Edits to a minibinder against RsfS

The target is ribosomal silencing factor RsfS from Spirochaetia: MTEAKKQNPSLASQRKTQPAVDPEAHELAMEIVEILEEKSAARILAINLEQVNPYFCIFVIASANSMVQLKTLGREVQKRLGHKLVARGLKADDIESGWVIQDFGDVILHLFMPDQRSFYNLERLWGDAPVVYRSQDLETESSAE

The starting binder is: SKNMTKETFLADIDARLARGEADAQVKAYIRIADLLWGDDPEARRRIDRHFRLYDEIAARLAQ

The predicted pose of the binder on its target:
């Protein structure tokens, strides 16, 4: 690190790290993440949209490895957190489509079959959004380059 | 910023469809609007029209 002074990093560039996250939304997102981890959902990602999108606060995005698991994940989240759903809960048509959406107000849960996740690519739509949580299998993918 | 929520989001979908866009991104936006405002009668009609226009454009693009 002795020759790291080629460019003088400003305090401004060091402060371009992370926007604030609504604590209540963050807590709810982490409750959802905990359920998804317990039930072995894959590629769990939570992103903060408050600073990059005027419509949403936090998306939690995860993959199921089978339609059976997709149904199980949706049912488990609804069972444990359904009292926090704003409008609509788990729908059979969403399960059959391979994309389940559950609206918790400040947090929107997206559960995908892998091909549907790749096709819609929601995380790329807001690729500049700060990451709130990234599961280990996603961390491994990023560092494998 | 909240003033840009429902009307601006729905108008953005309108604009994309008017340009003949019917890709996965537009479909995802319509489904998200349906989730957020599908129970609002005014928005319901617009969202239903968005799905119909999407299908028509996608069918033309597939030819």
């Amino acid at each position: 690190m002795t020759e790291a002074k080629k460019q003088n990093p400003s305090l401004a560039s060091q402060r371009k790290t992370q926007p604030a996250v609504d604590p209540e939304a963050h807590e709810l997102a982490m409750e959802i993440v905990e359920i998804l981890e317990e039930k072995s959902a894959a590629r769990i990602l939570a992103i903060n949209l408050e600073q990059v999108n005027p419509y949403f606060c936090i998306f939690v995005i995860a993959s199921a490895n089978s339609m059976v698991q997709l149904k199980t994940l949706g049912r488990e989240v609804q069972k444990r957190l359904g009292h926090k759903l704003v409008a609509r809960g788990l729908k059979a048509d969403d399960i059959e489509s391979g994309w389940v959406i559950q609206d918790f107000g400040d947090v929107i849960l997206h559960l995908f079959m892998p091909d549907q996740r790749s096709f819609y690519n929601l995380e790329r739509l807001w690729g500049d959004a700060p990451v709130v949580y990234r599961s280990q299998d996603l961390e491994t993918e990023s560092s494998a380059e | 910023s909240k003033n840009m929520t429902k009307e601006t989001f729905l108008a953005d979908i309108d604009a994309r469809l008017a340009r003949g866009e019917a890709d996965a991104q537009v479909k995802a936006y319509i489904r998200i609007a349906d989730l957020l405002w599908g129970d609002d009668p005014e928005a319901r009609r617009r969202i239903d029209r968005h799905f119909r226009l999407y299908d028509e454009i996608a069918a033309r693009l597939a030819q």

Every structure and change in binding described here is a computed prediction, not a laboratory measurement.

1. In which direction does Q25Y/K27W/L36Y in the binder push binding? Downward, by prediction, so the starting design remains the parent, the best design so far. Originally Q25 grazes the target's L125, L36 grazes its D103 and I108, and K27 has no steady partner. With aromatic rings at these positions, the binder cannot be placed reliably. Added bulk may be the trouble, but no single edit can be blamed.

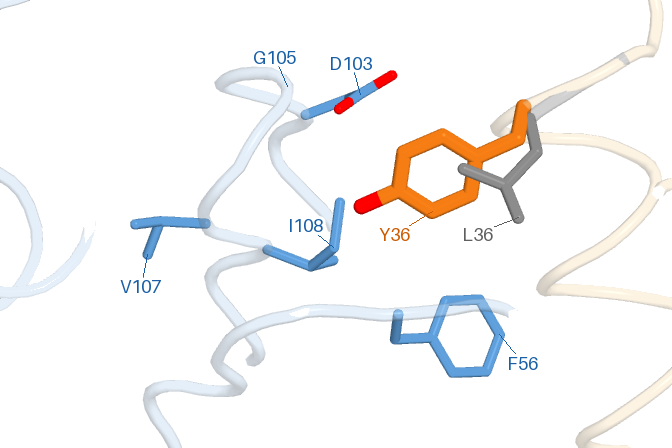
L36Y is laid onto the parent's pose, with the old side chain gray, the new one orange and target residues F56, D103 and I108 blue. Here and below, any dashes link polar atoms that lie close in one sampled model; a bond that most other predictions lack is treated as absent in the text.

2. What would you expect F9Y/I32A/L35D to do to binding, if anything? Probably weaken it, the prediction says. In the parent, F9 rests on the target's Y55 and F56, I32 brushes its F59, and L35 lies against its I101, D103 and I108. The variant has no dependable pose. Shrinking one hydrophobic side chain and putting an acid near target D103 could both contribute.

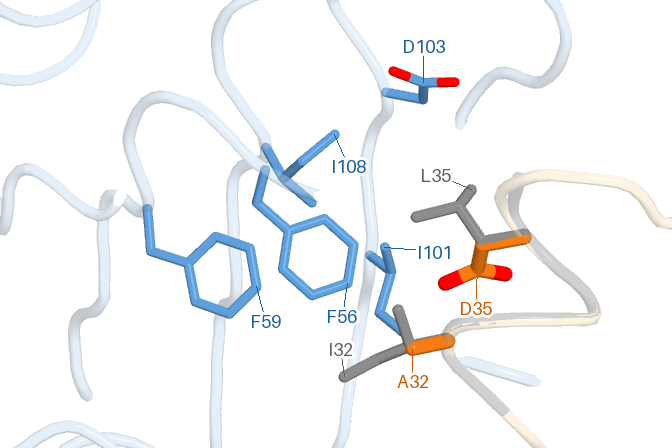
L35D and I32A are overlaid on the parent's pose near target F59, I101, D103 and I108.

3. For the A24S/Y29W/R31A variant, which way does binding change, if at all? Downward: predicted binding deteriorates. On the parent's second helix, A24 meets target F119 and Y120, Y29 meets target W126, and R31 lies on target W99 while forming a salt bridge with target D94. Alanine cannot keep that bridge, but the variant's placement is uncertain and the edits cannot be separated.

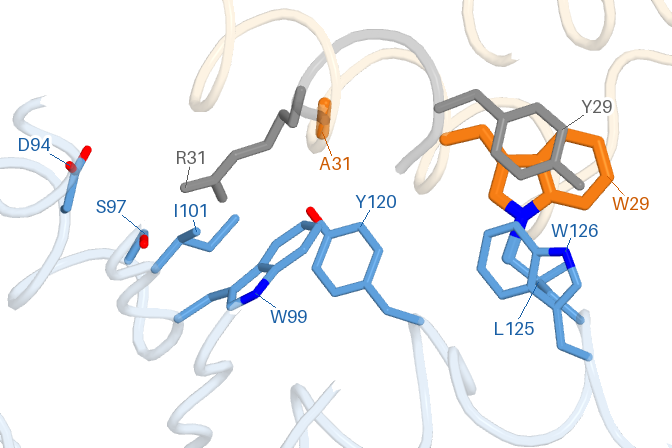
R31A and Y29W appear with target D94, W99, Y120 and W126.

4. Where does F9P/A24L/Q25S push binding? Nowhere; it stays roughly put in the prediction, and we keep the parent. P9 retains target Y55 but loses F56, L24 retains target F119 but loses Y120, and S25 sits more fully on target L125. As the pose shifts, binder R31 gains a hydrogen bond to target S97, and binder I32 settles against target F59 and H110. Gains and losses may simply cancel.

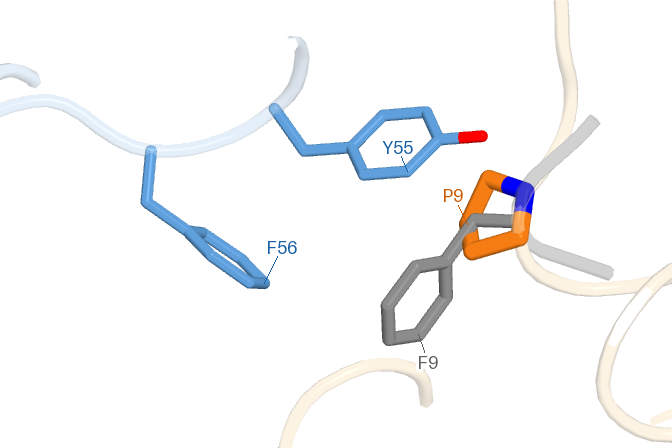
F9P is shown beside target Y55 and F56.

5. What would you expect from I32Q? Weaker binding is predicted, with no well-defined pose. The parent's I32 only skims target F59, so its contacts hardly explain the loss. Perhaps a polar amide is costly on a helix face that must shed water to meet the target.

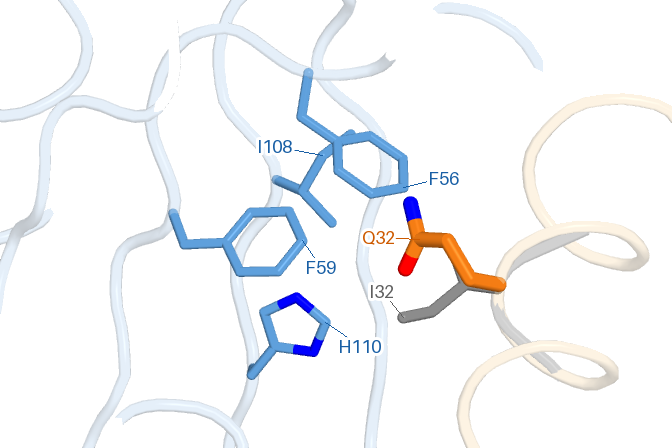
I32Q is set on the parent's pose among target F56, F59, I108 and H110.

6. For A24S/R31Q/L36V, what is the direction of any change? Downward: modelled binding declines, and the binder's position becomes uncertain. Glutamine lacks the charge that pairs R31 with target D94, serine brings a hydroxyl to where A24 meets target F119 and Y120, and valine shortens a side chain that only just reaches target D103 and I108. Any of these could matter.

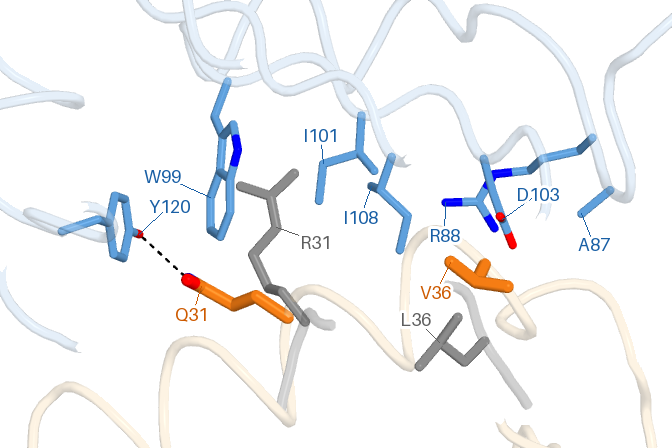
R31Q and L36V are drawn with target W99, I101, D103 and I108.

7. In which direction does F9N push binding? Downward, according to the prediction. The phenylalanine on the binder's first helix leans on target Y55 and F56, whereas the asparagine variant finds no reliable placement. A small polar amide is presumably a poor partner for those rings.

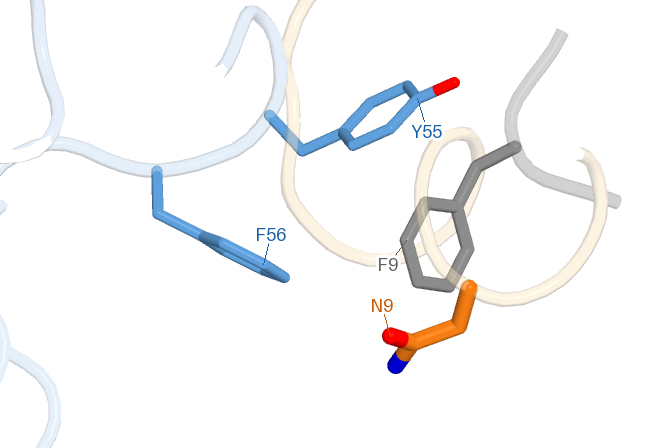
F9N is superimposed on the parent's pose beside target Y55 and F56.

8. What should I32V do to binding, if anything? It is predicted to weaken it, leaving the pose unresolved. Valine is hydrophobic and only one carbon smaller, and the faint contact between I32 and target F59 offers little explanation. Taken with I32Q, this suggests that the position is sensitive to size and shape as well as polarity.

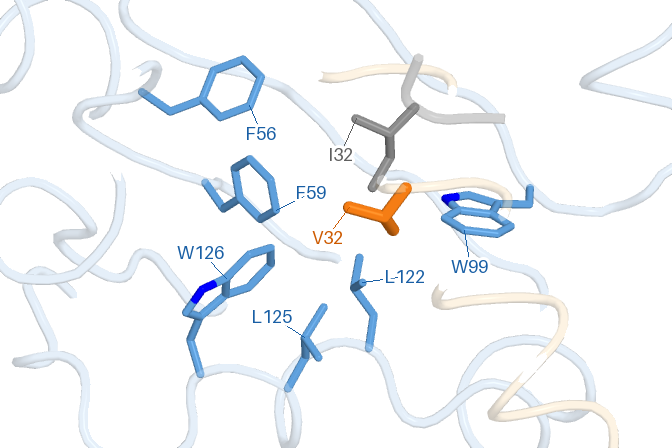
I32V appears with target F56, F59, W99 and W126.

9. For the Q25E/L35M/L36V variant, which way does binding go? Downward: computed binding worsens, with no trustworthy pose. Of the residues replaced, L35 is the most engaged, lying on target I101, D103 and I108, while Q25 and L36 make only glancing contacts. Reshaping the adjacent leucines may spoil their fit, though the edits are not isolated.

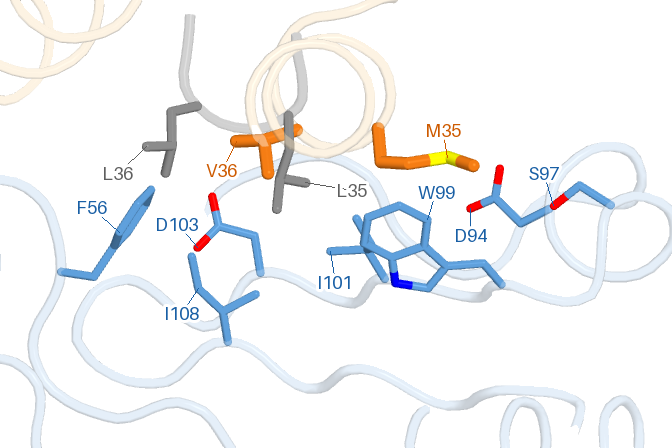
L35M and L36V are shown with target W99, I101, D103 and I108.

10. In which direction does F9L push binding? Upward, by a large predicted margin, and this variant becomes the parent. Leucine touches target Y55 and F56 as phenylalanine does, but the pose shifts. Binder T5 now meets target Y55, binder K27 meets target F119, and binder R31 hydrogen-bonds to target S97. The smaller hydrophobic side chain seems to let both helices seat better, so an edit's effects can reach well beyond its neighbours.

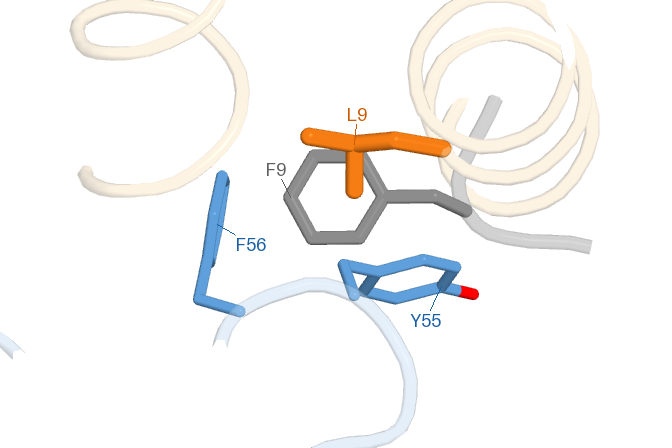
F9L is drawn beside target Y55 and F56.

11. What would you expect L35D to do? Weaken binding greatly, the prediction says. In the new parent, L35 lies against target D94, W99 and I101. Aspartate keeps the I101 contact and makes a backbone hydrogen bond with target K91, but brings its negative charge close to D94. Repulsion and lost hydrophobic contact probably outweigh the gains, which include a salt bridge from binder R31 to target D94.

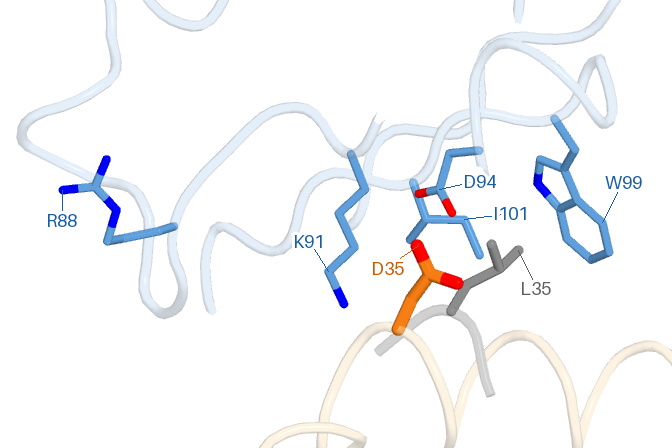
L35D is shown among target K91, D94, W99 and I101.

12. For Y29L, what is the direction of any change? Downward: predicted binding deteriorates sharply. Y29 hydrogen-bonds to the target's N53 and nestles against its Y55 and W126, and of these leucine keeps only W126. Binder K27 and I32 also lose target F119 and I101, respectively. Tyrosine's long ring and hydroxyl apparently do work that a plain hydrophobic side chain cannot.

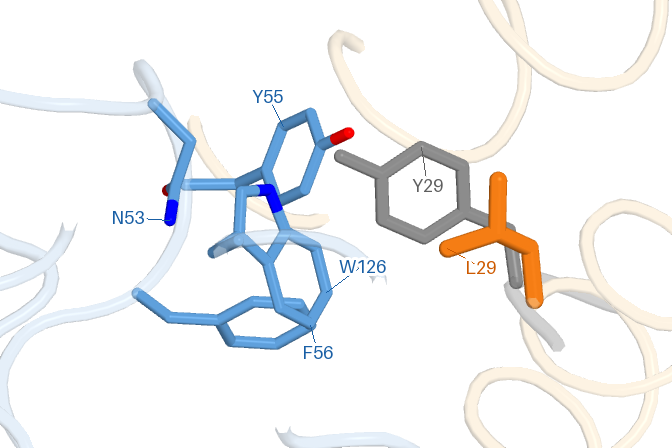
Y29L appears with target N53, Y55, F56 and W126.

13. Where does L9H/A24L/L36M push binding? Far downward in the prediction, with no credible pose. The parent's L9 covers target Y55 and F56, its L36 covers target F56, I101 and D103, and its A24 grazes target L125. Changing both leucines around F56, one to a polar ring, may be costly, but the extra bulk at 24 could also contribute.

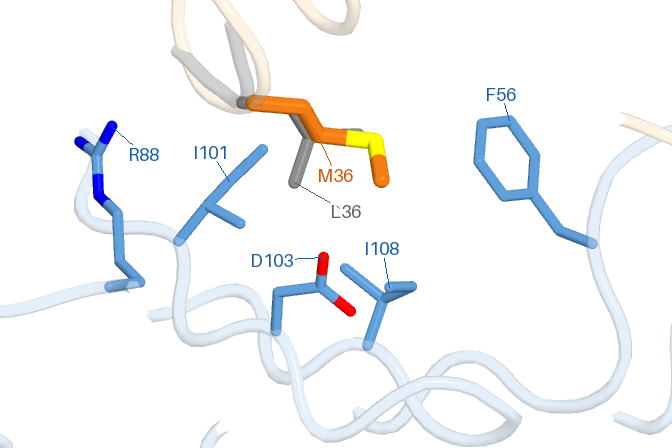
L36M is laid onto the parent's pose near target F56, I101 and D103.

14. What do you expect of K2R/R31N/L35Y? Much weaker predicted binding. In the binder's loop, previously unengaged position 2 gains a salt bridge to target D103 and a hydrogen bond to the backbone of target G105. N31 stays on target W99 and trades a hydrogen bond with target S97 for one with Y120. Y35 gains backbone hydrogen bonds with target R88 and I101 but leaves D94 and W99. Elsewhere, binder K27 loses target F119 and binder L36 loses target I101. The new polar bonds may not repay the lost packing.

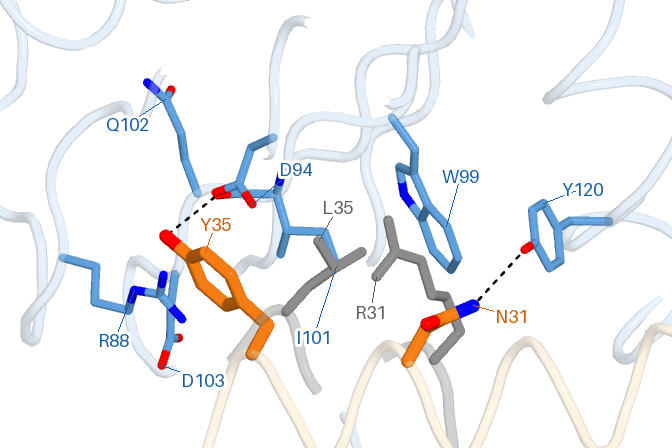
L35Y and R31N are drawn with target R88, W99, I101 and Y120.

15. For the L9I variant, which way does binding move, if at all? Downward: modelled binding falls steeply, and the binder has no settled placement. Isoleucine matches leucine in size but branches nearer the backbone. That shape may fit target Y55 and F56 poorly, or sit less comfortably in the binder's helix.

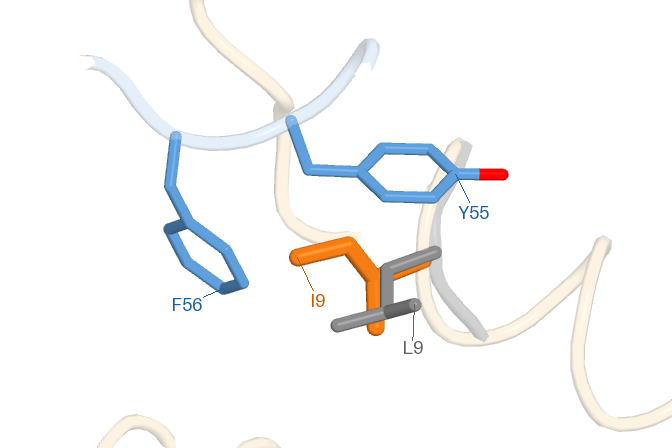
L9I is overlaid on the parent's pose beside target Y55 and F56.

16. In which direction does R31L push binding? Strongly downward, by prediction. R31 hydrogen-bonds to the target's S97 and stretches along its W99 and Y120, while leucine retains only W99. The pose shifts, with binder K27 leaving target F119 and Y120 and binder I32 leaving target I101. In this parent, arginine's reach and polar tip appear to hold the helix in place.

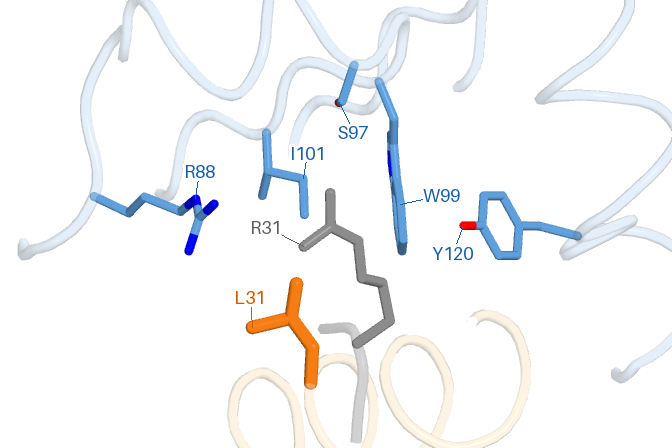
R31L is shown with target S97, W99, I101 and Y120.

17. What would you expect Q25E/R31L/L36R to do? Strengthen binding, the prediction says, and this variant becomes the parent. E25 lies on target W126 as glutamine does. R36 gives up leucine's contacts with target F56 and I101, but forms a salt bridge with target D103 and a hydrogen bond to the backbone of target G105. L31 loses target S97 and Y120 and now spans W99 and I101. In the shifted pose, binder K2 hydrogen-bonds to the backbone of target E50 and N53, while binder T5, L9 and K27 lose target Y55, F56 and F119, respectively. Since R31L alone does harm, its companions evidently offset or alter its effect. R36 is a plausible cause, but is not separated from E25.

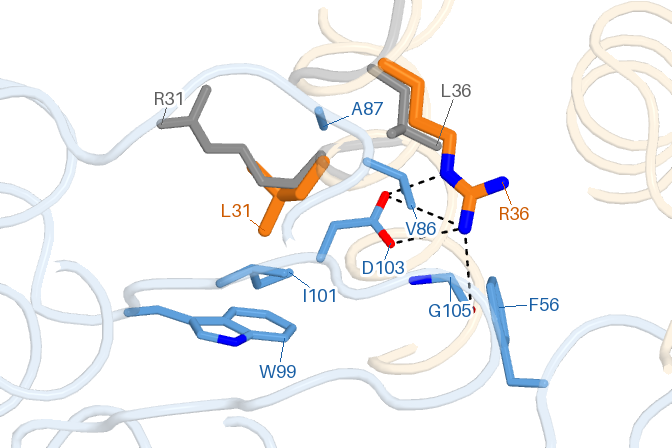
L36R and R31L are shown near target W99, I101, D103 and G105, with the earlier binder laid onto the variant's pose.

18. For M4L, what is the direction of any change? There is essentially none in predicted binding, so the parent keeps methionine. Either side chain at this loop position rests on target Y55 and F56, suggesting some tolerance of hydrophobic shape. Binder D34 gains a salt bridge to target K91 and binder L35 loses target R88, with no evident net effect.

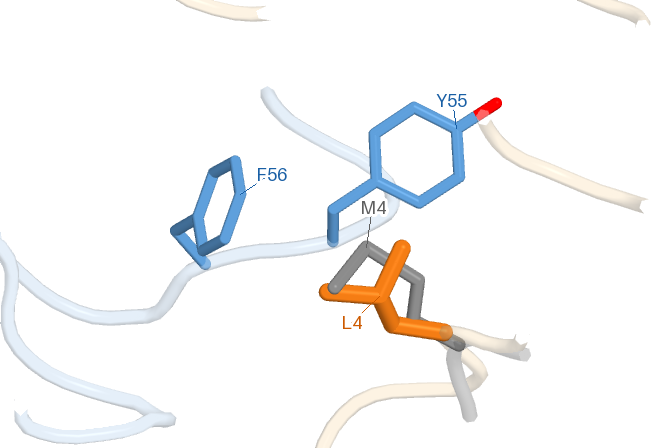
M4L appears beside target Y55 and F56.

19. In which direction does L9V/L31P/I32E push binding? Far downward by prediction, with no reliable pose, so the parent stands. Its L9 contacts target Y55, its L31 target W99 and I101, and its I32 target F56, I101 and I108. Proline can disrupt the helix, glutamate brings charge to a hydrophobic patch, and valine branches like the unfavorable isoleucine at 9. Each is a possible cause.

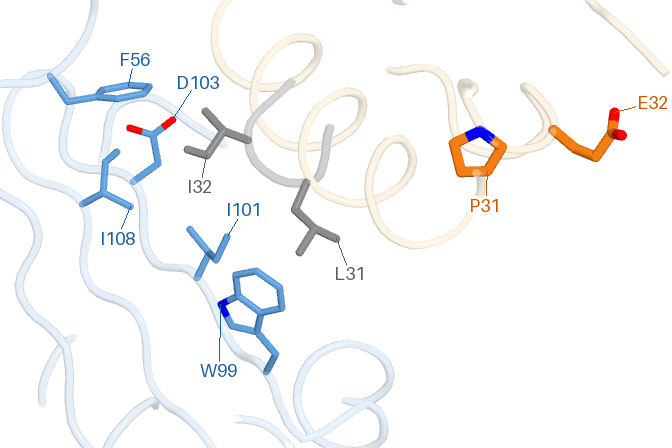
I32E and L31P are set on the parent's pose near target F56, W99, I101 and I108.

The best design overall is variant 17, which carries F9L/Q25E/R31L/L36R and is predicted to bind far better than the start, with a confidently modelled interface: SKNMTKETLLADIDARLARGEADAEVKAYILIADLRWGDDPEARRRIDRHFRLYDEIAARLAQ

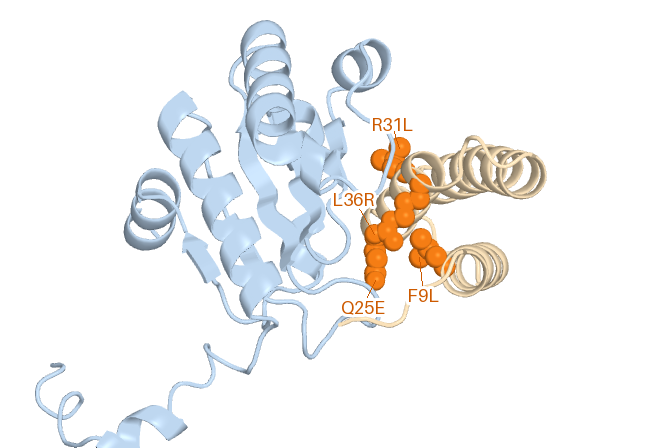
The whole final complex is shown with the target pale blue, the binder pale orange and the side chains that differ from the start as orange spheres.

What, then, does this target want from a binder? The predictions favor hydrophobic cover for target Y55 and F56. At binder position 9 they prefer leucine to phenylalanine, isoleucine or asparagine, while position 4 accepts methionine or leucine. At binder position 29 they strongly prefer tyrosine, which also hydrogen-bonds to target N53, to leucine.

Along the binder's second helix, they favor a nonpolar face of A28, L31, I32 and L35 over target F56, W99, I101 and I108. Binder A24, E25 and K27 extend that face toward target Y120, L122 and W126. Leucine at 31 is favored only together with E25 and R36, the latter pairing with target D103; without them, arginine at 31 does much better. Binder K2 and D12 add hydrogen bonds to the target loop from E50 to Y55, though their individual worth is untested.

The predictions argue against an acid at binder position 35 near target D94, a polar or shorter side chain at 32, and the assumption that similar hydrophobic residues are interchangeable. New polar contacts appear to help only when the hydrophobic centre stays well seated.